A nanobody against the helical face of a ferritin-like protein

A surface built from helices poses a problem of side chains. Its backbone groups are mostly hydrogen-bonded to one another, so a binder must cover the nonpolar patches while leaving neighbouring charges either paired or in water. The site on this ferritin-like domain-containing protein from Methylorubrum was of that kind, with small and hydrophobic residues lying among aromatic and charged ones. Every structure and effect described here was predicted, and none rests on a binding measurement.

The target sequence: MSAPGSLKDVYLDEMKDLWSANDQMTRAVQQLSDQASEPKLKQMLQDAVGGIGKHTDILKSLIEENGGTTSPEHCKGMEGLVTEALKHGIKEAPSDGRLRDVQIIAQYQRMSHYGLAGFGSAAAYAKALGKTDQESKLKTAVSEIYKGDEFASRLAESVERAAA

The starting nanobody: EVQLVESGGGLVQPGGSLRLSCAASGRTFSIIATGWFRQAPGQEREFVALILSDVDFTDYSDSAKGRFTISRDNAKNTVYLQMNSLKPEDTGVYFCAALVSGRNPRHYWGQGTQVTVSS

Co-folded model of the target and the binder:
């Protein structure tokens, strides 16, 4: 891929990167869900898979609306985050279920923060390009990610207290 | 590693205005987003507004849109919530929450500031 020549190209590239990131995150989060011990954590991760899918559908739709090809660009940033998530949440995870859950939540949140920043940037680009309806859809995704991450923080505090 | 102190709450009549502040200290470089939440007695804490640290992004709950404005002053490590056209249903304890990125990501909360809107 050549360097982008316009803000529209930057916007398209960001959304394609996020599409790849979301696909990778979905697979990782499903695996972490299988390993989670607390029912609330398992449910949160399962709900997150659905939310990530919803956000991916928005990305695909917006890419097409802007005349871009509907093929993702491989996201090396999320690849690194997924590698760490599977390492700490599965391969090298504590045998104790509550300690494992602490690790799983932290890894989920690191991946979630990648999306928060990416969708936030995409929304800012849409705003700068005057694409008000597209900006609105991307803002909704950012807010949903933020609220889900806040729930994860509260759950992490609860699990940590129980494990202490 | 991040401490938050809210201020600016008080008693105000319907239609009045208040400006809340959320001052952050400690490892403030790690903050990637700051939100305001509120909680009325007997109710769950509800989202009010969100601002991202690194990009031009704000968003609001339906009840806040058009009346409240979230902003930040990076030099002061402070996030503000300007609340105009206040209504009795805005009464509650207002909390800021900073989302910290890094190895152990968390939301950090302040102690809250009371906002009371009554005639």
């Amino acid at each position: 891929m050549s360097a982008p020549g316009s803000l529209k190209d930057v916007y398209l590239d960001e959304m394609k990167d996020l599409w790849s990131a979301n696909d990778q995150m979905t697979r990782a989060v499903q695996q972490l869900s299988d390993q989670a011990s607390e029912p609330k954590l398992k449910q949160m991760l399962q709900d997150a898979v659905g939310g990530i899918g919803k956000h991916t559908d928005i990305l695909k739709s917006l890419i097409e609306e802007n005349g871009g090809t509907t093929s993702p660009e491989h996201c090396k940033g999320m690849e690194g985050l997924v590698t760490e998530a599977l390492k700490h949440g599965i391969k090298e995870a504590p045998s104790d279920g509550r300690l494992r859950d602490v690790q799983i939540i932290a890894q989920y949140q690191r991946m979630s923060h990648y999306g928060l920043a990416g969708f936030g940037s995409a929304a800012a680009y849409a705003k700068a390009l005057g694409k008000t309806d597209q900006e609105s859809k991307l803002k909704t995704a950012v807010s949903e990610i933020y609220k889900g991450d806040e729930f994860a923080s509260r759950l992490a505090e609860s699990v940590e207290r129980a494990a202490a | 590693e991040v401490q938050l102190v809210e201020s600016g709450g008080g008693l105000v009549q319907p239609g009045g205005s208040l400006r809340l502040s959320c001052a952050a200290s400690g490892r403030t470089f790690s903050i990637i987003a700051t939100g305001w939440f509120r909680q009325a007695p007997g109710q769950e804490r509800e989202f009010v507004a969100l601002i991202l640290s690194d990009v031009d992004f704000t968003d609001y709950s339906d009840s806040a849109k058009g009346r409240f404005t979230i902003s930040r002053d990076n030099a002061k490590n402070t996030v503000y919530l300007q609340m105009n056209s206040l209504k009795p249903e805005d009464t509650g304890v207002y909390f800021c929450a900073a989302l910290v990125s890094g190895r152990n990501p968390r939301h950090y909360w302040g102690q809250g500031t009371q906002v009371t809107v009554s005639s």

Residues are numbered sequentially along each chain, not by an antibody scheme, and all edits were made in the binder. At the start, the binder's CDR2 loop covered target L116, G120, A123 and V142. Its CDR3 loop reached from target A106 and H113 across to E160, and its framework residues F37 and F47 lay against target Y146. Each variant was made from the working design, the best found up to that point, and compared with it.

The first variant combined G35W and H107L. The backbone of G35 had hydrogen-bonded to target Y146, while H107 had touched target Y146, D149 and E150 and hydrogen-bonded to S153. The pair was predicted to impair binding severely and was dropped. No reliable complex emerged. Tryptophan may have lacked room, and leucine cannot make side-chain hydrogen bonds, but the two effects were not separated.

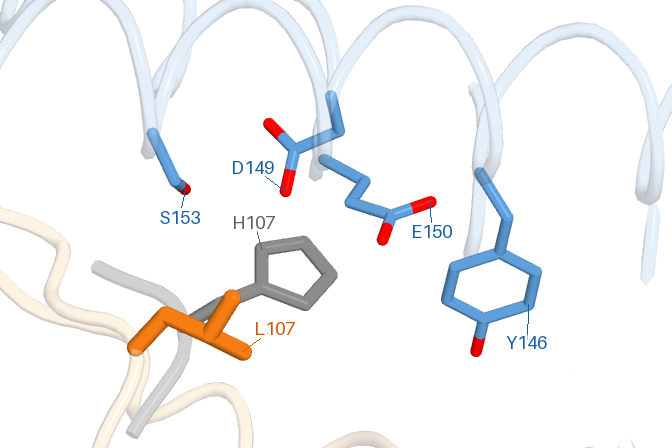
H107L beside target Y146, D149, E150 and S153, with the old side chain gray, the new one orange and target residues blue. Here and below, any dashes link polar atoms that lie close in one sampled model; the description keeps to bonds found in a majority of the models.

S101D changed a CDR3 serine that only grazed target H113. It was predicted to be neutral, and the starting design stayed in place. The aspartate rested against H113 and hydrogen-bonded to it, a gain perhaps offset by the cost of stripping water from a carboxylate.

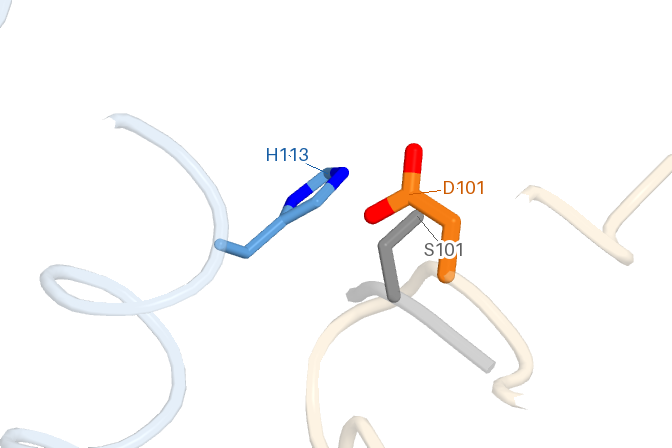
S101D beside target H113.

Next came G35V with F57H, replacing the glycine bonded to target Y146 and a CDR2 ring that lay on target A123, K139 and V142. By the model, this variant was far less likely to bind, and it was discarded. Its placement was uncertain. Crowding at position 35 was again plausible, as was a poor match between polar histidine and a largely nonpolar patch.

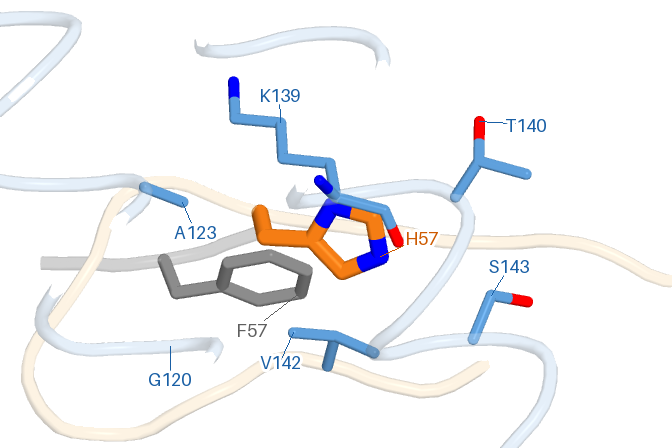
F57H among target G120, A123, K139 and V142.

L99F enlarged a CDR3 leucine seated among target H113, Y146 and D149. The edit was predicted to be deleterious and was not kept. Phenylalanine retained H113 and D149 but traded Y146 for target L116. Binder H107 gained hydrogen bonds to the target backbone, while binder P105 lost its contact with H113. The ring apparently fitted only by disturbing its neighbours.

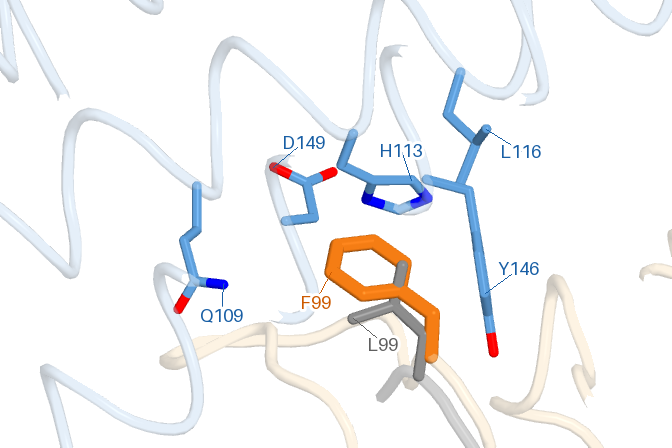
L99F among target H113, L116, Y146 and D149.

L99H placed a polar ring in the same seat among target H113, Y146 and D149. Predicted binding was greatly impaired, so leucine remained. The model found no dependable arrangement of the two chains. Since histidine is smaller than phenylalanine yet fared worse, polarity probably mattered as well as shape.

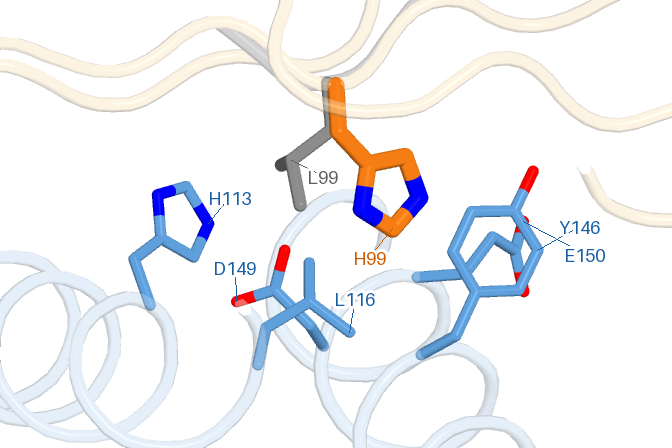
L99H among target H113, L116, Y146 and D149.

T58W altered a CDR2 residue that held target K139 through a backbone hydrogen bond. The prediction was neutral, and the edit was left behind. That bond survived, as might be expected of a main-chain contact. The salt bridge from binder D56 to target K127 disappeared, which suggested that it had contributed little.

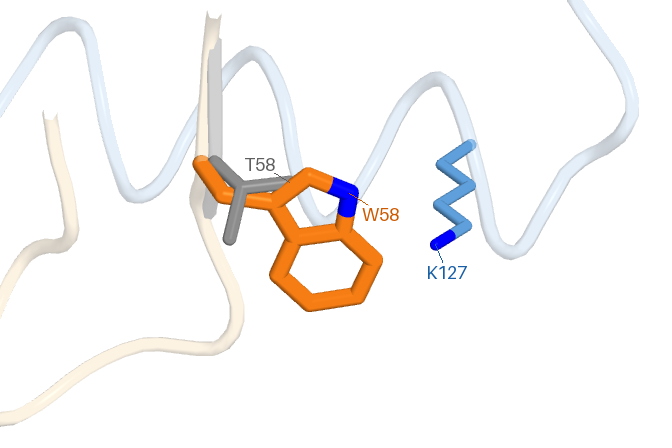
T58W shown with target K127.

D59Q removed the charge from the adjacent residue, which had leaned on target K139 and hydrogen-bonded to S143. This was predicted to improve binding, and the variant became the working design. Glutamine kept the K139 contact without the S143 bond, and binder F37 lost its contact with target E150. The contacts did not explain the gain, although a neutral amide may have been cheaper to bury than a carboxylate.

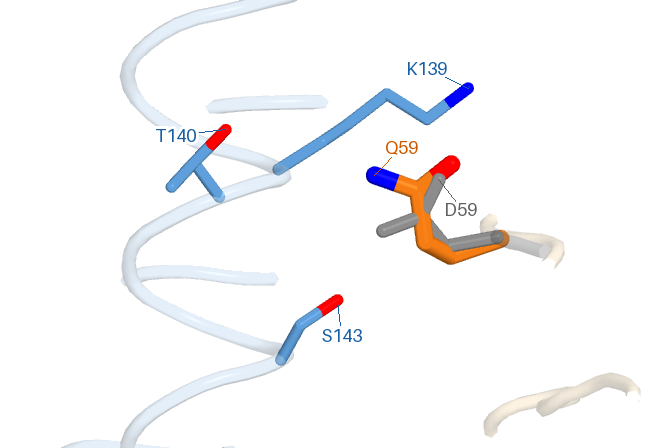
D59Q beside target K139, T140 and S143.

On that background, T58Q, L99F and S101Q were made together. The T58 backbone had bonded to target K139, L99 had touched target H113 and D149, and S101 had brushed H113. The model rated the variant less likely to bind, and it was set aside. The backbone bond persisted, Q101 settled against H113, and F99 again reached target L116. L99F was the likeliest cause, having been unfavourable alone.

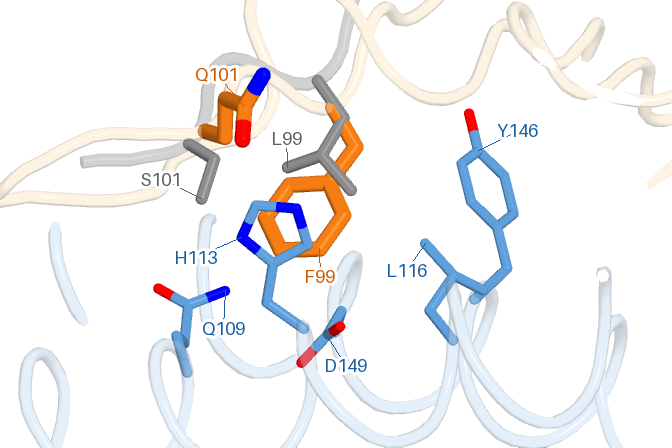
L99F and S101Q near target H113, L116, Y146 and D149.

Another variant joined F57W, V100T and R103K. F57 had covered target A123, K139 and V142, while in CDR3, V100 had scarcely met target H113 and R103 had stood near the like charge of target R110. The combination was predicted to be strongly deleterious and was rejected. It yielded no trustworthy complex. Tryptophan may have been too broad for the patch, and lysine would have preserved any repulsion, but no single edit could be blamed.

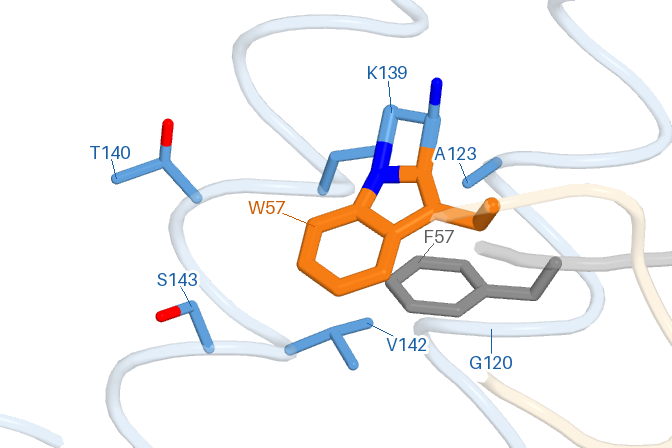
F57W among target G120, A123, K139 and V142.

A97I, R103F and N104R all fell in CDR3. A97 had lightly touched target Y146, R103 had faced target R110, and N104 had just reached target A106. Together they were predicted to impair binding, and none was retained. I97 made a backbone hydrogen bond to Y146 and touched target E150, F103 lay on R110 and bonded to it through the backbone, and R104 skimmed target V102, Q103, A106 and R110. However, binder L52 parted from target L116, and binder L99 from target D149. Those losses, or the new positive charge near R110, may have outweighed the additions.

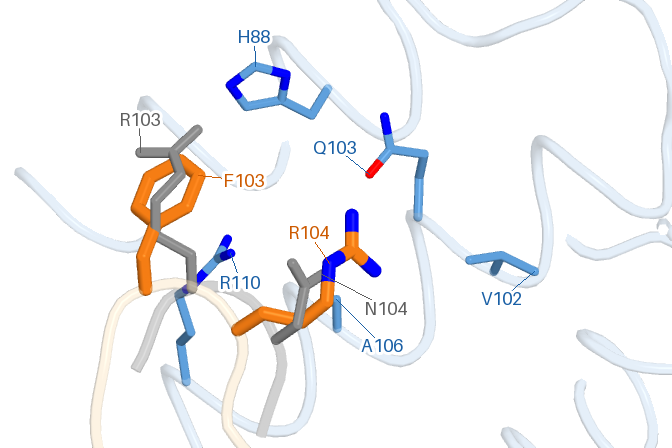
R103F and N104R near target V102, Q103, A106 and R110.

L50R was then paired with S101D. L50, in CDR2, had rested on target Y146, and S101 had remained at the edge of target H113. The pair was predicted to be beneficial and joined D59Q in the working design. R50 still lay against Y146, and D101 touched and hydrogen-bonded to H113. Binder F57, Q59 and R106 gained contacts with target G120, the K139 backbone and E157 respectively, while binder F47 left target Y146 and K147, and binder L52 left target L116. Arginine can pair favourably with an aromatic ring, and the earlier neutrality of S101D pointed toward L50R, but that edit was never tested alone.

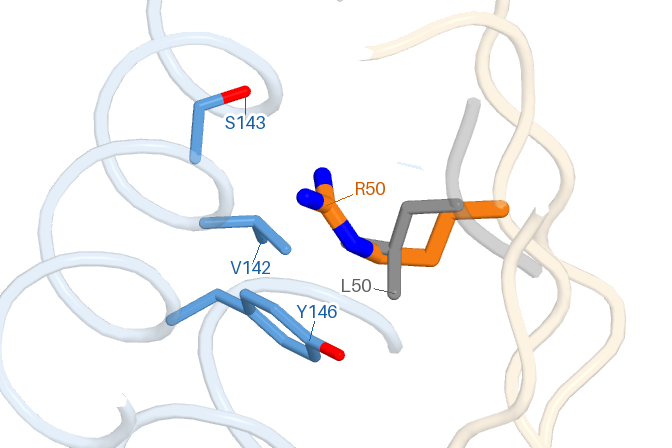
L50R beside target V142, S143 and Y146.

V55P and R103G changed two lightly engaged residues. V55, in CDR2, had skirted target A117, G120, S121 and A124, and R103 now grazed target A106. Binding became far less likely, by the model, and both edits were dropped. No credible docking remained. Such slight contacts hardly accounted for this, so loop shape may have been responsible, since proline restricts a backbone and glycine loosens it.

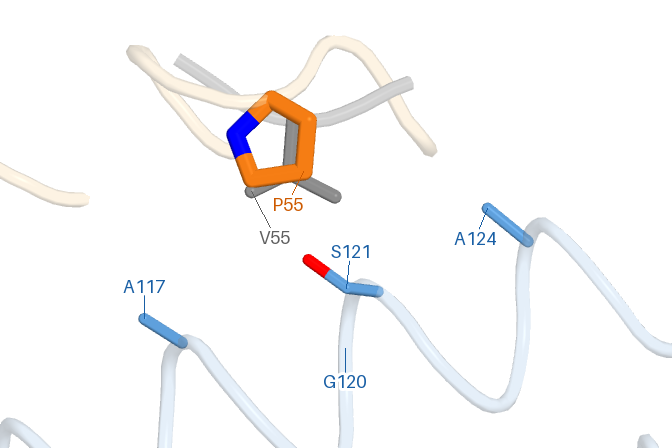
V55P near target A117, G120, S121 and A124.

P105A and R106K edited adjacent CDR3 residues. The proline had nestled against target A106, Q109 and H113, and the arginine had touched target E157 and formed a salt bridge with E160. A large impairment of binding was predicted, leaving the working design unchanged. The binder could not be placed with confidence. Keeping the positive charge was evidently not enough, perhaps because the proline's rigidity or the arginine's reach was needed.

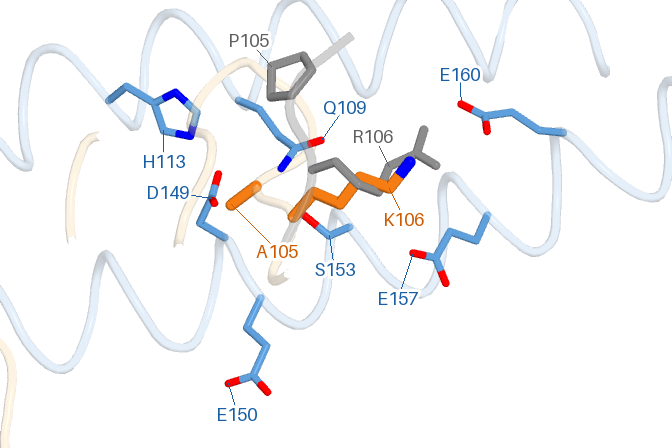
P105A and R106K near target Q109, H113, E157 and E160.

The same two positions, with their contacts from target A106 to E160, were changed by P105L and R106T, along with L99E at the leucine touching target H113 and Y146. This set was predicted to be highly deleterious and was not carried forward. The complex was poorly defined. A partly buried glutamate near target D149, an altered loop and the loss of the salt bridge were all possible causes.

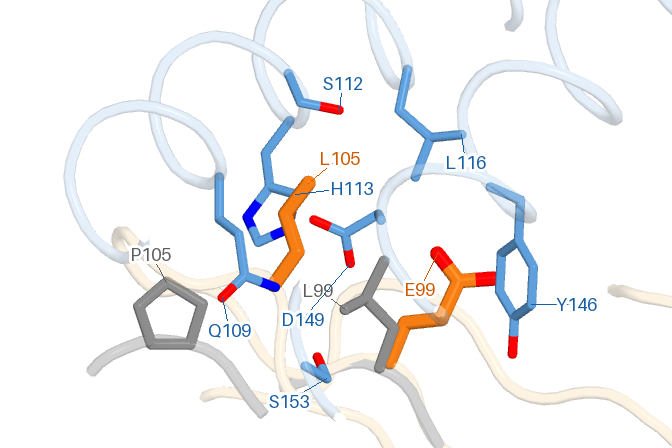
L99E and P105L near target Q109, H113, Y146 and D149.

R50K, F57R and R106K spanned the interface. R50 had lain on target Y146, F57 on target G120, A123, K139 and V142, and R106 against target E157 and E160. The model made this variant much less likely to bind, and it was discarded. No settled binding geometry appeared. F57R seemed the harshest change, putting a charge on a nonpolar patch beside a lysine, though either of the other edits could have contributed.

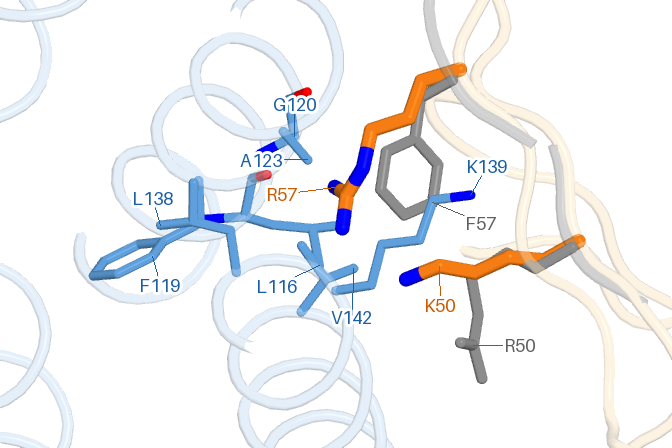
F57R and R50K near target G120, A123, K139 and V142.

Q59N was combined with P105S and R106G. In the working design, Q59 hydrogen-bonded to target S143 and the K139 backbone, P105 met target A106, Q109 and H113, and R106 engaged target E157 and E160. The edits were predicted to impair binding sharply and were rejected. The model offered no firm placement. Serine and glycine probably slackened CDR3 while removing its contacts, and the shorter asparagine may have fallen short of its partners.

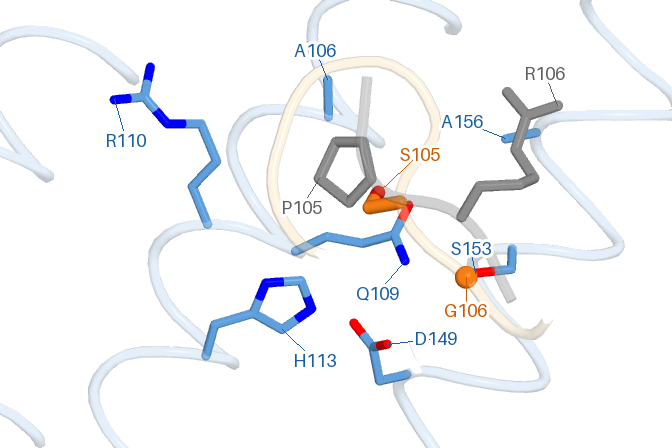
P105S and R106G near target A106, Q109, H113 and S153.

L99N exchanged the leucine against target H113 and Y146 for an amide of similar size. It was predicted to be strongly deleterious, and leucine was kept. Although no reliable structure was available to inspect, the similarity in size suggested that this position needed a hydrophobic side chain, in agreement with L99H.

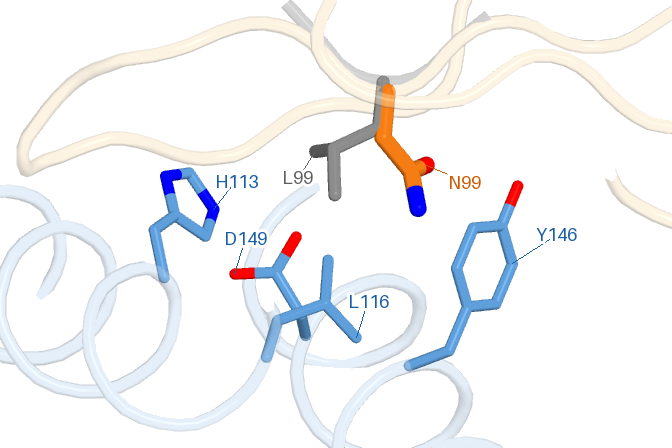
L99N among target H113, L116, Y146 and D149.

S53N, G102S and N104Y were introduced together. S53, in CDR2, had no consistent contact with the target, while in CDR3, G102 had brushed target R110 and N104 target A106. The variant was predicted to improve binding and became the working design. N53 still had no steady partner, but S102 made a backbone hydrogen bond to R110, and Y104 lay on target V102 and A106 while hydrogen-bonding to target Q103. Binder R103 also bonded to Q103, and binder L52 regained target L116. Tyrosine's ring and hydroxyl plausibly suited this mixed patch, though the gain belonged to the three edits jointly.

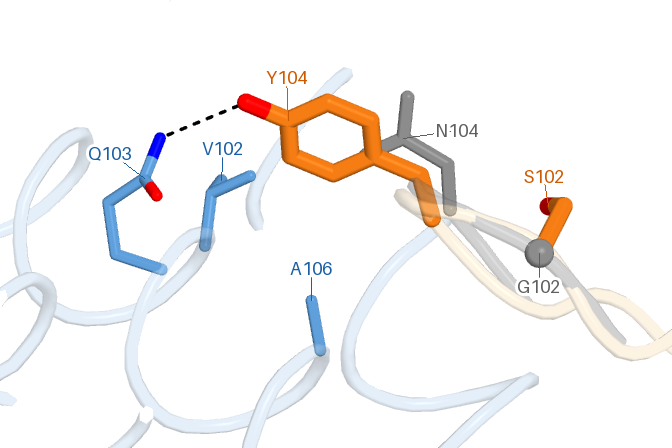
N104Y and G102S near target V102, Q103 and A106.

That variant was the best overall. It carried L50R, S53N, D59Q, S101D, G102S and N104Y, and by the model it was far more likely to bind than the starting nanobody. Its interface was predicted with confidence and included a salt bridge from binder D101 to target R110.

The final sequence: EVQLVESGGGLVQPGGSLRLSCAASGRTFSIIATGWFRQAPGQEREFVARILNDVDFTQYSDSAKGRFTISRDNAKNTVYLQMNSLKPEDTGVYFCAALVDSRYPRHYWGQGTQVTVSS

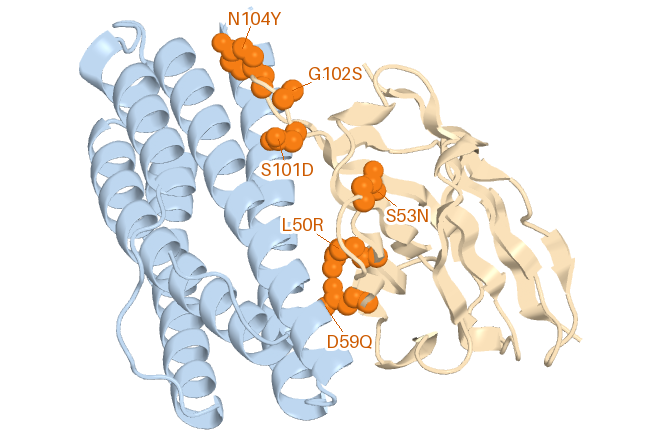
The final complex, with the target pale blue, the binder pale orange and side chains that differ from the start as orange spheres.

The predictions favoured a binder that kept a closely fitted centre around target H113 and Y146. The clearest requirement was a hydrophobic side chain of leucine's shape at binder position 99, where a larger ring was worse and polar residues were far worse. Around it, the favoured designs retained binder F57 on the patch at target G120, A123 and V142, P105 against target H113, R106 paired with target E160, H107 by target D149 and S153, and a glycine at position 35. These five were changed only in combinations, so their individual importance remained uncertain.

Predicted gains came with a neutral glutamine at binder position 59, with R50 on target Y146 alongside D101 at target H113 and R110, and with the set in which S102 and Y104 extended CDR3 contacts toward target V102 and Q103. Binder position 58, which acted through its backbone, tolerated even tryptophan. The predictions argued against polarity at binder position 99 and, less directly, against bulk at 35, replacement of the phenylalanine at 57, and edits likely to reshape the loops. Added contacts alone were no guarantee of better predicted binding.